The target is a PPC domain-containing protein from Thermotogae.

Target sequence: MIYREDERILFIRMDDGENFVENLEKVLREAGVTSGVIISGVGMLRDLEIGWFNVEKMVYEKEQISVPHELVSISGNISLLEGNPFPHMHVSHAGPSRALSGGHLFSGIVCNTVELFILKAPLLELKRVASKGFKALE

Starting nanobody, numbered sequentially along the chain: DVQLVESGGGVVQPGGSLRLSCVASGYLSDFSIVGWYRQAPGKEREKVAHIYKSGLTAYADSAKGRFTISRDESKNTVYLQMNSLRPEDTAAYYCRALHVERRRLYWGQGTLVTVSS

All structures here, and all gains, losses and neutral effects, are computed rather than measured.

Q: What happens when the nanobody takes L56Q in CDR2 and R103Y in CDR3?

A: The mutant ranks far worse than the starting design. L56 lay against the target's D6 and E7, while R103 rested on the target's R29, despite their like charges, and made a backbone hydrogen bond to its N84. The mutant cannot be placed reliably, so its contacts are unknown and neither swap can be singled out.

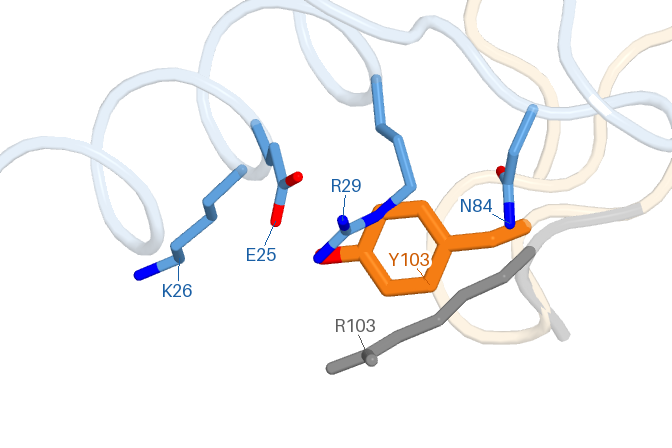
R103Y laid onto the earlier pose near the target's E25, K26, R29 and N84, with the old side chain gray, the new one orange and target residues blue. Here and below, any dashes link polar atoms that lie close in one sampled model; the discussion ignores those that don't recur across predictions.

Q: How about Y52V and Y59R in CDR2, with R96G in CDR3?

A: These are predicted to be deleterious. Valine only grazes the target's G32, which Y52 lay against, and position 59 stays marginal. Glycine cannot keep R96's salt bridge to the target's E125, and the binder's framework residues Y37 and K47 lose their hydrogen bond and salt bridge to it too. Leaving that acid without its partners is a plausible cost, though the swaps are not separated.

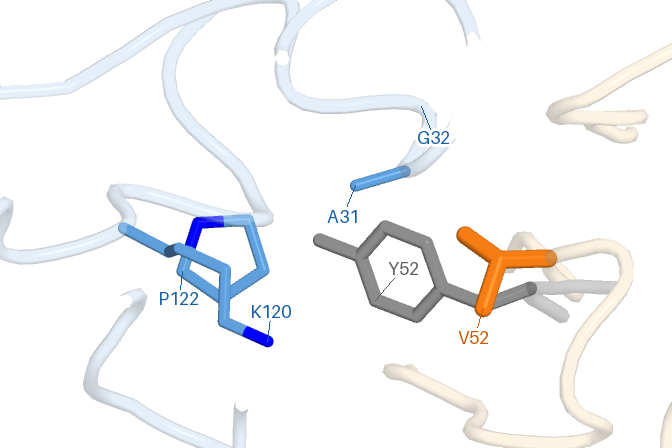
Y52V beside the target's A31, G32, K120 and P122.

Q: What does L98P do in CDR3?

A: It ranks worse. Leucine sat against the target's P85; with proline the binder adopts a different pose, and position 98 merely brushes the target's P122, L123 and E125. Proline shortens the side chain and constrains the backbone, either of which could undo that hydrophobic contact.

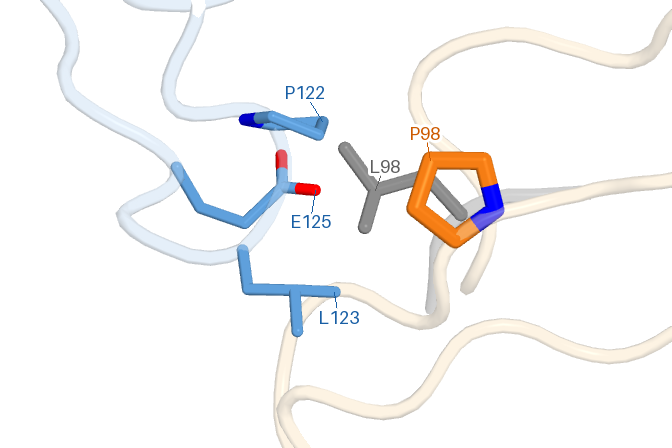
L98P near the target's P122, L123 and E125, with the old binder laid onto the new pose.

Q: And S32Y in CDR1?

A: Predicted binding is far worse. The binder's S32 hydrogen-bonded to the backbone of the target's R29 and nestled against E30, at the end of a helix. No dependable pose emerges with tyrosine, suggesting too little room for a large ring.

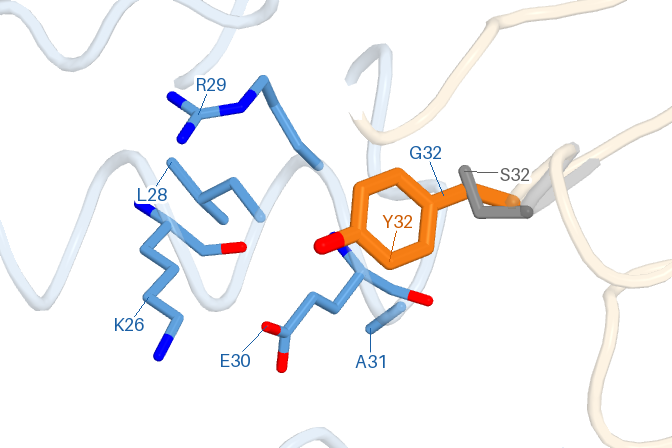
S32Y laid onto the earlier pose, with the target's K26 and L28 through G32.

Q: What comes of L56F in CDR2?

A: This mutant ranks better and becomes the best design so far. Phenylalanine meets the same target residues as leucine, D6 and E7. Its flat ring may fit that loop more closely, but no new partner accounts for the gain.

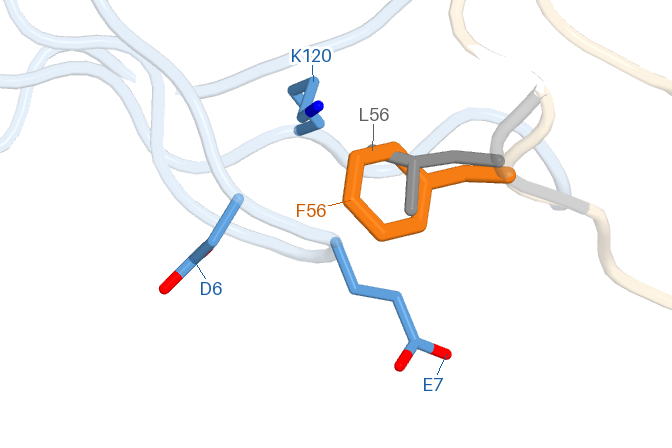
L56F beside the target's D6, E7 and K120.

Q: With F56 in place, what do S54R in CDR2 and L98N in CDR3 bring?

A: They are predicted to destabilize the complex greatly. S54 only skimmed the target's E5, and L98 covered its P85. Arginine might seem a match for E5, but it is much bulkier than serine, and asparagine gives up leucine's hydrophobic surface. Without a reliable pose, either could be responsible.

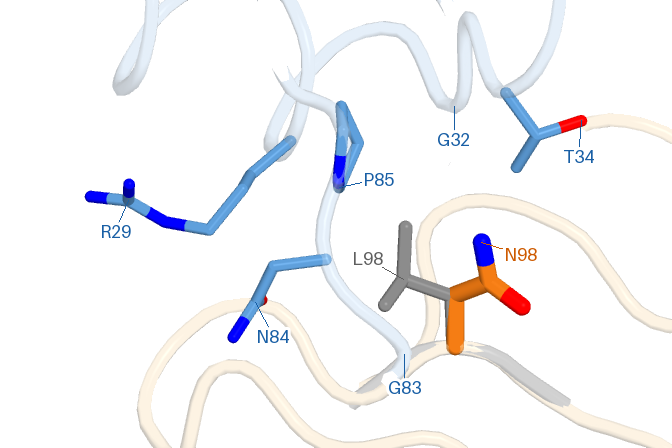
L98N laid onto the earlier pose among the target's R29, G32, T34, G83, N84 and P85.

Q: What if S32Y, Y52V and R103N are combined, one in each CDR?

A: The combination ranks far worse. The original side chains met the target's R29, E30 and G32, and the mutant finds no trustworthy placement. S32Y did as much by itself, so we learn little about the other swaps.

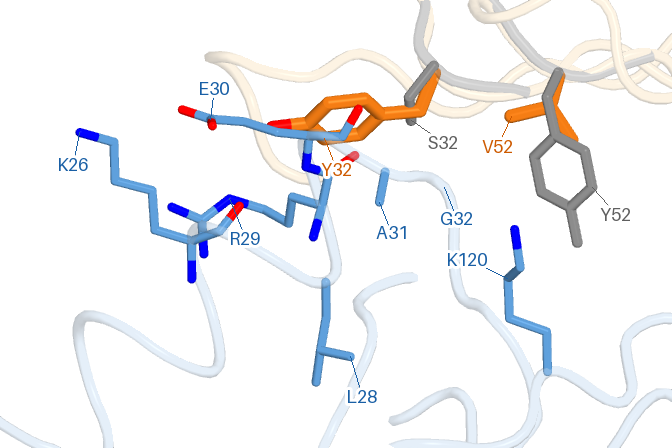
S32Y and Y52V laid onto the earlier pose, with the target's K26, L28 through G32, and K120.

Q: How does I33L in CDR1 fare alongside F56L?

A: This pair is predicted to bind far worse. I33 lay against the target's G32, whereas leucine, branching farther from the backbone, only grazes G32 and T34. L56 still meets the target's D6 and E7 but undoes the earlier gain. A new contact between the binder's V100 and the target's R29 does not compensate.

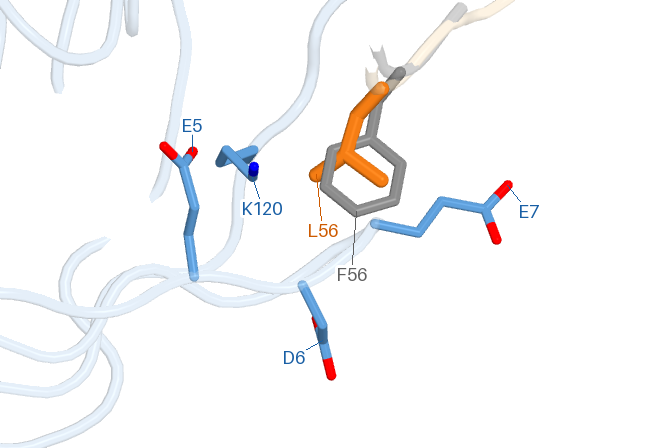
F56L beside the target's E5, D6, E7 and K120.

Q: What about S54F with L98R?

A: The prediction is strongly deleterious, and the pose is uncertain. A ring replaces the small serine near the target's E5, and a charge replaces the leucine on its P85. Crowding and lost hydrophobic contact are both plausible, but the swaps remain entangled.

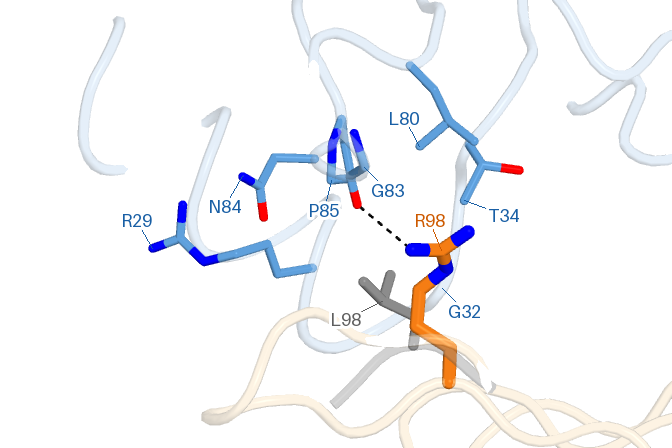
L98R among the target's R29, G32, T34, L80, G83, N84 and P85.

Q: What follows from I33Q in CDR1 and K53R in CDR2?

A: The mutant ranks far better and is now the best design so far. Q33 keeps isoleucine's contact with the target's G32 and adds hydrogen bonds to the G32 backbone and to T34. K53 had no steady partner, but R53 hydrogen-bonds to the backbone of the target's E30. The binder's Y52 also gains contact with the target's K120 and P122. Polar groups exposed where the target's helix runs into a loop probably suit these side chains, though the credit cannot be divided.

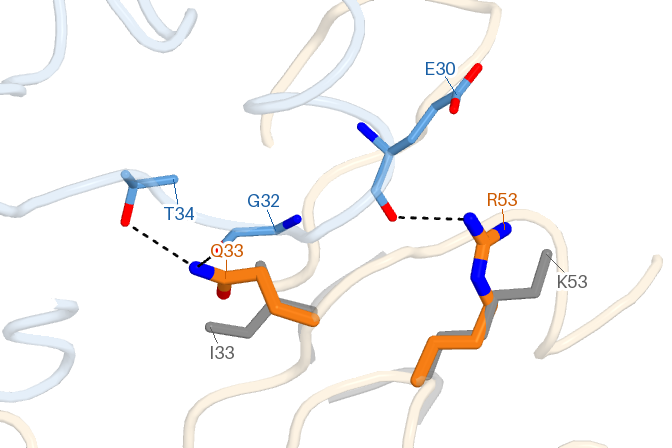
I33Q and K53R with the target's E30, G32 and T34.

Q: Building on Q33 and R53, what does Y52F do?

A: It is predicted to bind far worse. The ring still meets the target's G32 and P122 but no longer its K120. The binder's Q33 and Y37 also lose close contact with the target's G32 and E125, respectively. Only a hydroxyl is removed, so that group seems to help seat the binder, although it had no identified hydrogen bond to the target.

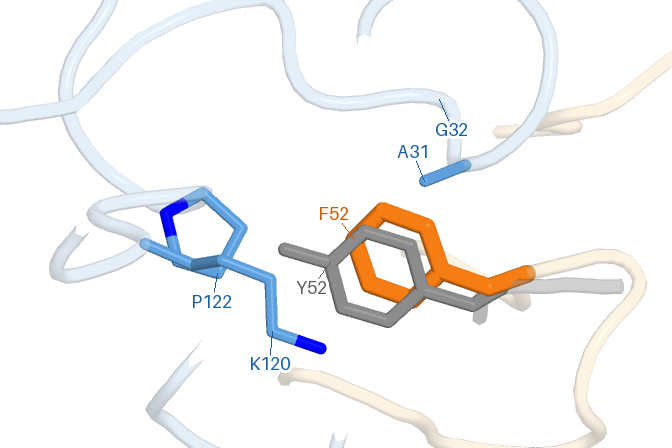
Y52F beside the target's A31, G32, K120 and P122.

Q: How do Q33E and F56S turn out?

A: Together they rank far worse, with no credible pose. Q33 was hydrogen-bonded to the target's G32 and T34, and F56 covered its D6 and E7. Glutamate lacks glutamine's side-chain donor and brings negative charge near the target's E30, while serine removes the ring. Either could contribute.

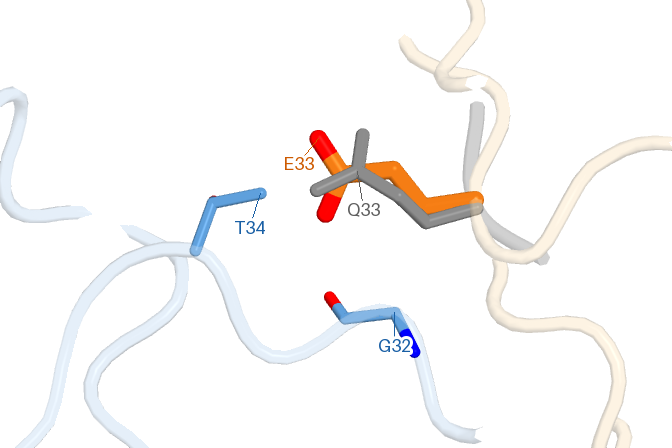
Q33E laid onto the earlier pose beside the target's G32 and T34.

Q: And if F56S is paired with R103K?

A: This is predicted to destabilize the complex. S56 only skims the target's E7, and the binder's Y52 loses the target's K120. K103 reproduces arginine's contacts with the target's R29 and N84, so the missing ring is the likelier cause. The milder outcome also hints that Q33E did harm in the previous mutant.

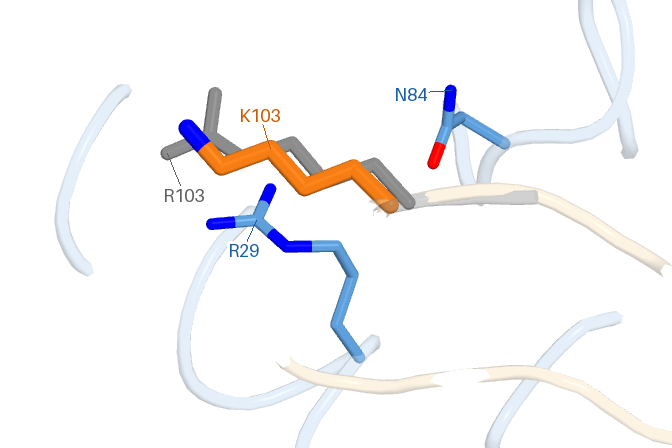
R103K with the target's R29 and N84.

Q: What does F56L do alone?

A: It ranks far worse. Leucine still touches the target's D6 and E7, but Y52 again loses the target's K120, so F56 may help position its fellow CDR2 ring. The contacts do not explain why leucine fares worse than the serine-containing mutant.

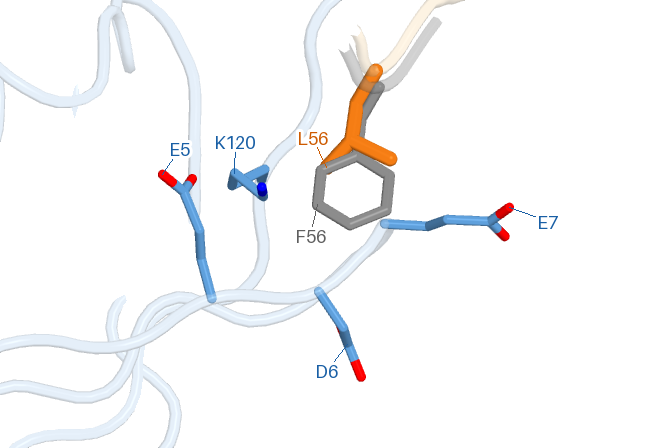
F56L with the target's E5, D6, E7 and K120.

Q: What results from S32G in CDR1, with V100I and R103K in CDR3?

A: The trio is predicted to be beneficial, giving a new best design so far. Glycine at binder position 32 gives up serine's hydrogen bonds to the target's R29 and G32 backbone. I100 keeps valine's contact with the target's E30, and also lies against R29 and makes a backbone hydrogen bond to it. K103 stays on R29 but lacks the bond to the target's N84.

Elsewhere, the binder's L105 forms a backbone-to-backbone hydrogen bond with the target's G83, and S54 settles against the target's E5. In exchange, the binder's Q33, K47 and Y52 lose the target's T34, L123 and P122, respectively. A closer CDR3 fit may outweigh these losses, but no swap is isolated.

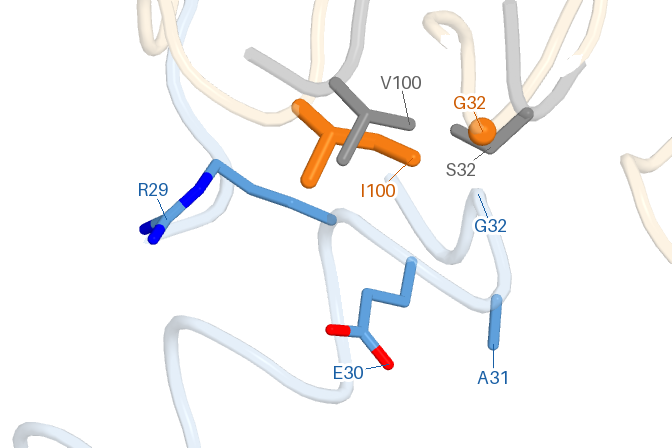
S32G and V100I with the target's R29, E30, A31 and G32.

Q: From there, what do R96Y and K103Q do in CDR3?

A: Predicted binding becomes far worse, and the binder cannot be placed with confidence. Glutamine removes the like charge beside the target's R29, but tyrosine cannot keep R96's salt bridge to the target's E125. Losing that bridge is a reasonable suspect, as with R96G, though neither swap at 96 is tested alone.

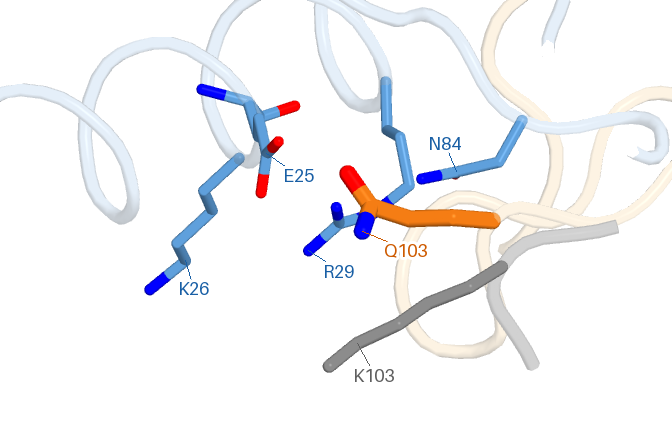
K103Q laid onto the earlier pose near the target's E25, K26, R29 and N84.

Q: What is the effect of S54D in CDR2?

A: It ranks far worse. Serine rested against the target's E5, and aspartate puts a negative charge beside that acid. The binder's H50 and Y52 lose the target's P122 and K120, even as K47 gains contact with the target's L123 and a hydrogen bond to the L124 backbone. Repulsion probably shifts CDR2.

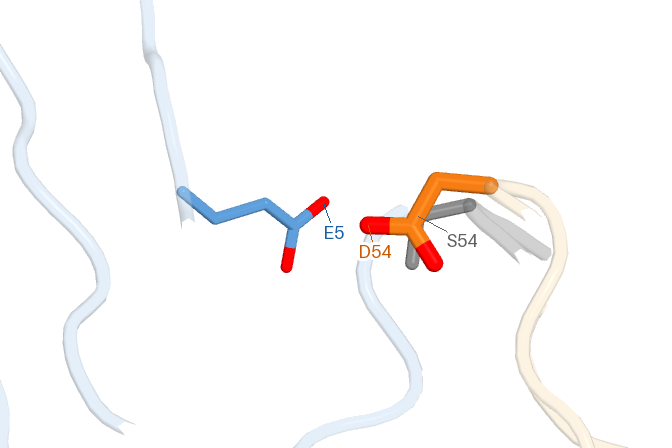
S54D beside the target's E5.

The best design overall carries S32G, I33Q, K53R, L56F, V100I and R103K. It ranks far better than the start, with a confidently predicted interface.

Final sequence: DVQLVESGGGVVQPGGSLRLSCVASGYLSDFGQVGWYRQAPGKEREKVAHIYRSGFTAYADSAKGRFTISRDESKNTVYLQMNSLRPEDTAAYYCRALHIERKRLYWGQGTLVTVSS

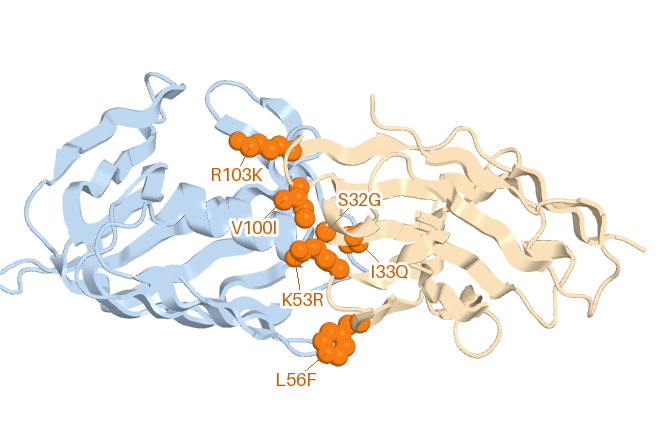
The final complex, with the target pale blue, the binder pale orange and side chains that differ from the start shown as orange spheres.

So what does this target want? At the end of its helix, around R29 to G32, the predictions favor a small residue at binder position 32, a hydrogen-bond donor such as Q33, and hydrophobic I100. R53 arrives together with Q33, but its bond does not persist in the final interface. Lysine or arginine at 103 is tolerated despite the target's R29.

In CDR2, they favor F56 across the target's E5 to E7, small neutral S54 beside E5, and Y52, hydroxyl included, against the target's G32 and K120. The binder's H50 and A58 cover the target's P122. The target's E125 is held by positively charged K47 and R96 and a hydrogen bond from Y37, while the binder's L98 and L105 supply hydrophobic surface for the target's P85 and L80.

The clearest things to avoid, by single swaps, are tyrosine at 32, phenylalanine at 52, aspartate at 54, leucine at 56 and proline at 98. Combined swaps also argue, less firmly, against an acid at 33, bulk at 54, polar residues at 98 and losing the positive charge at 96.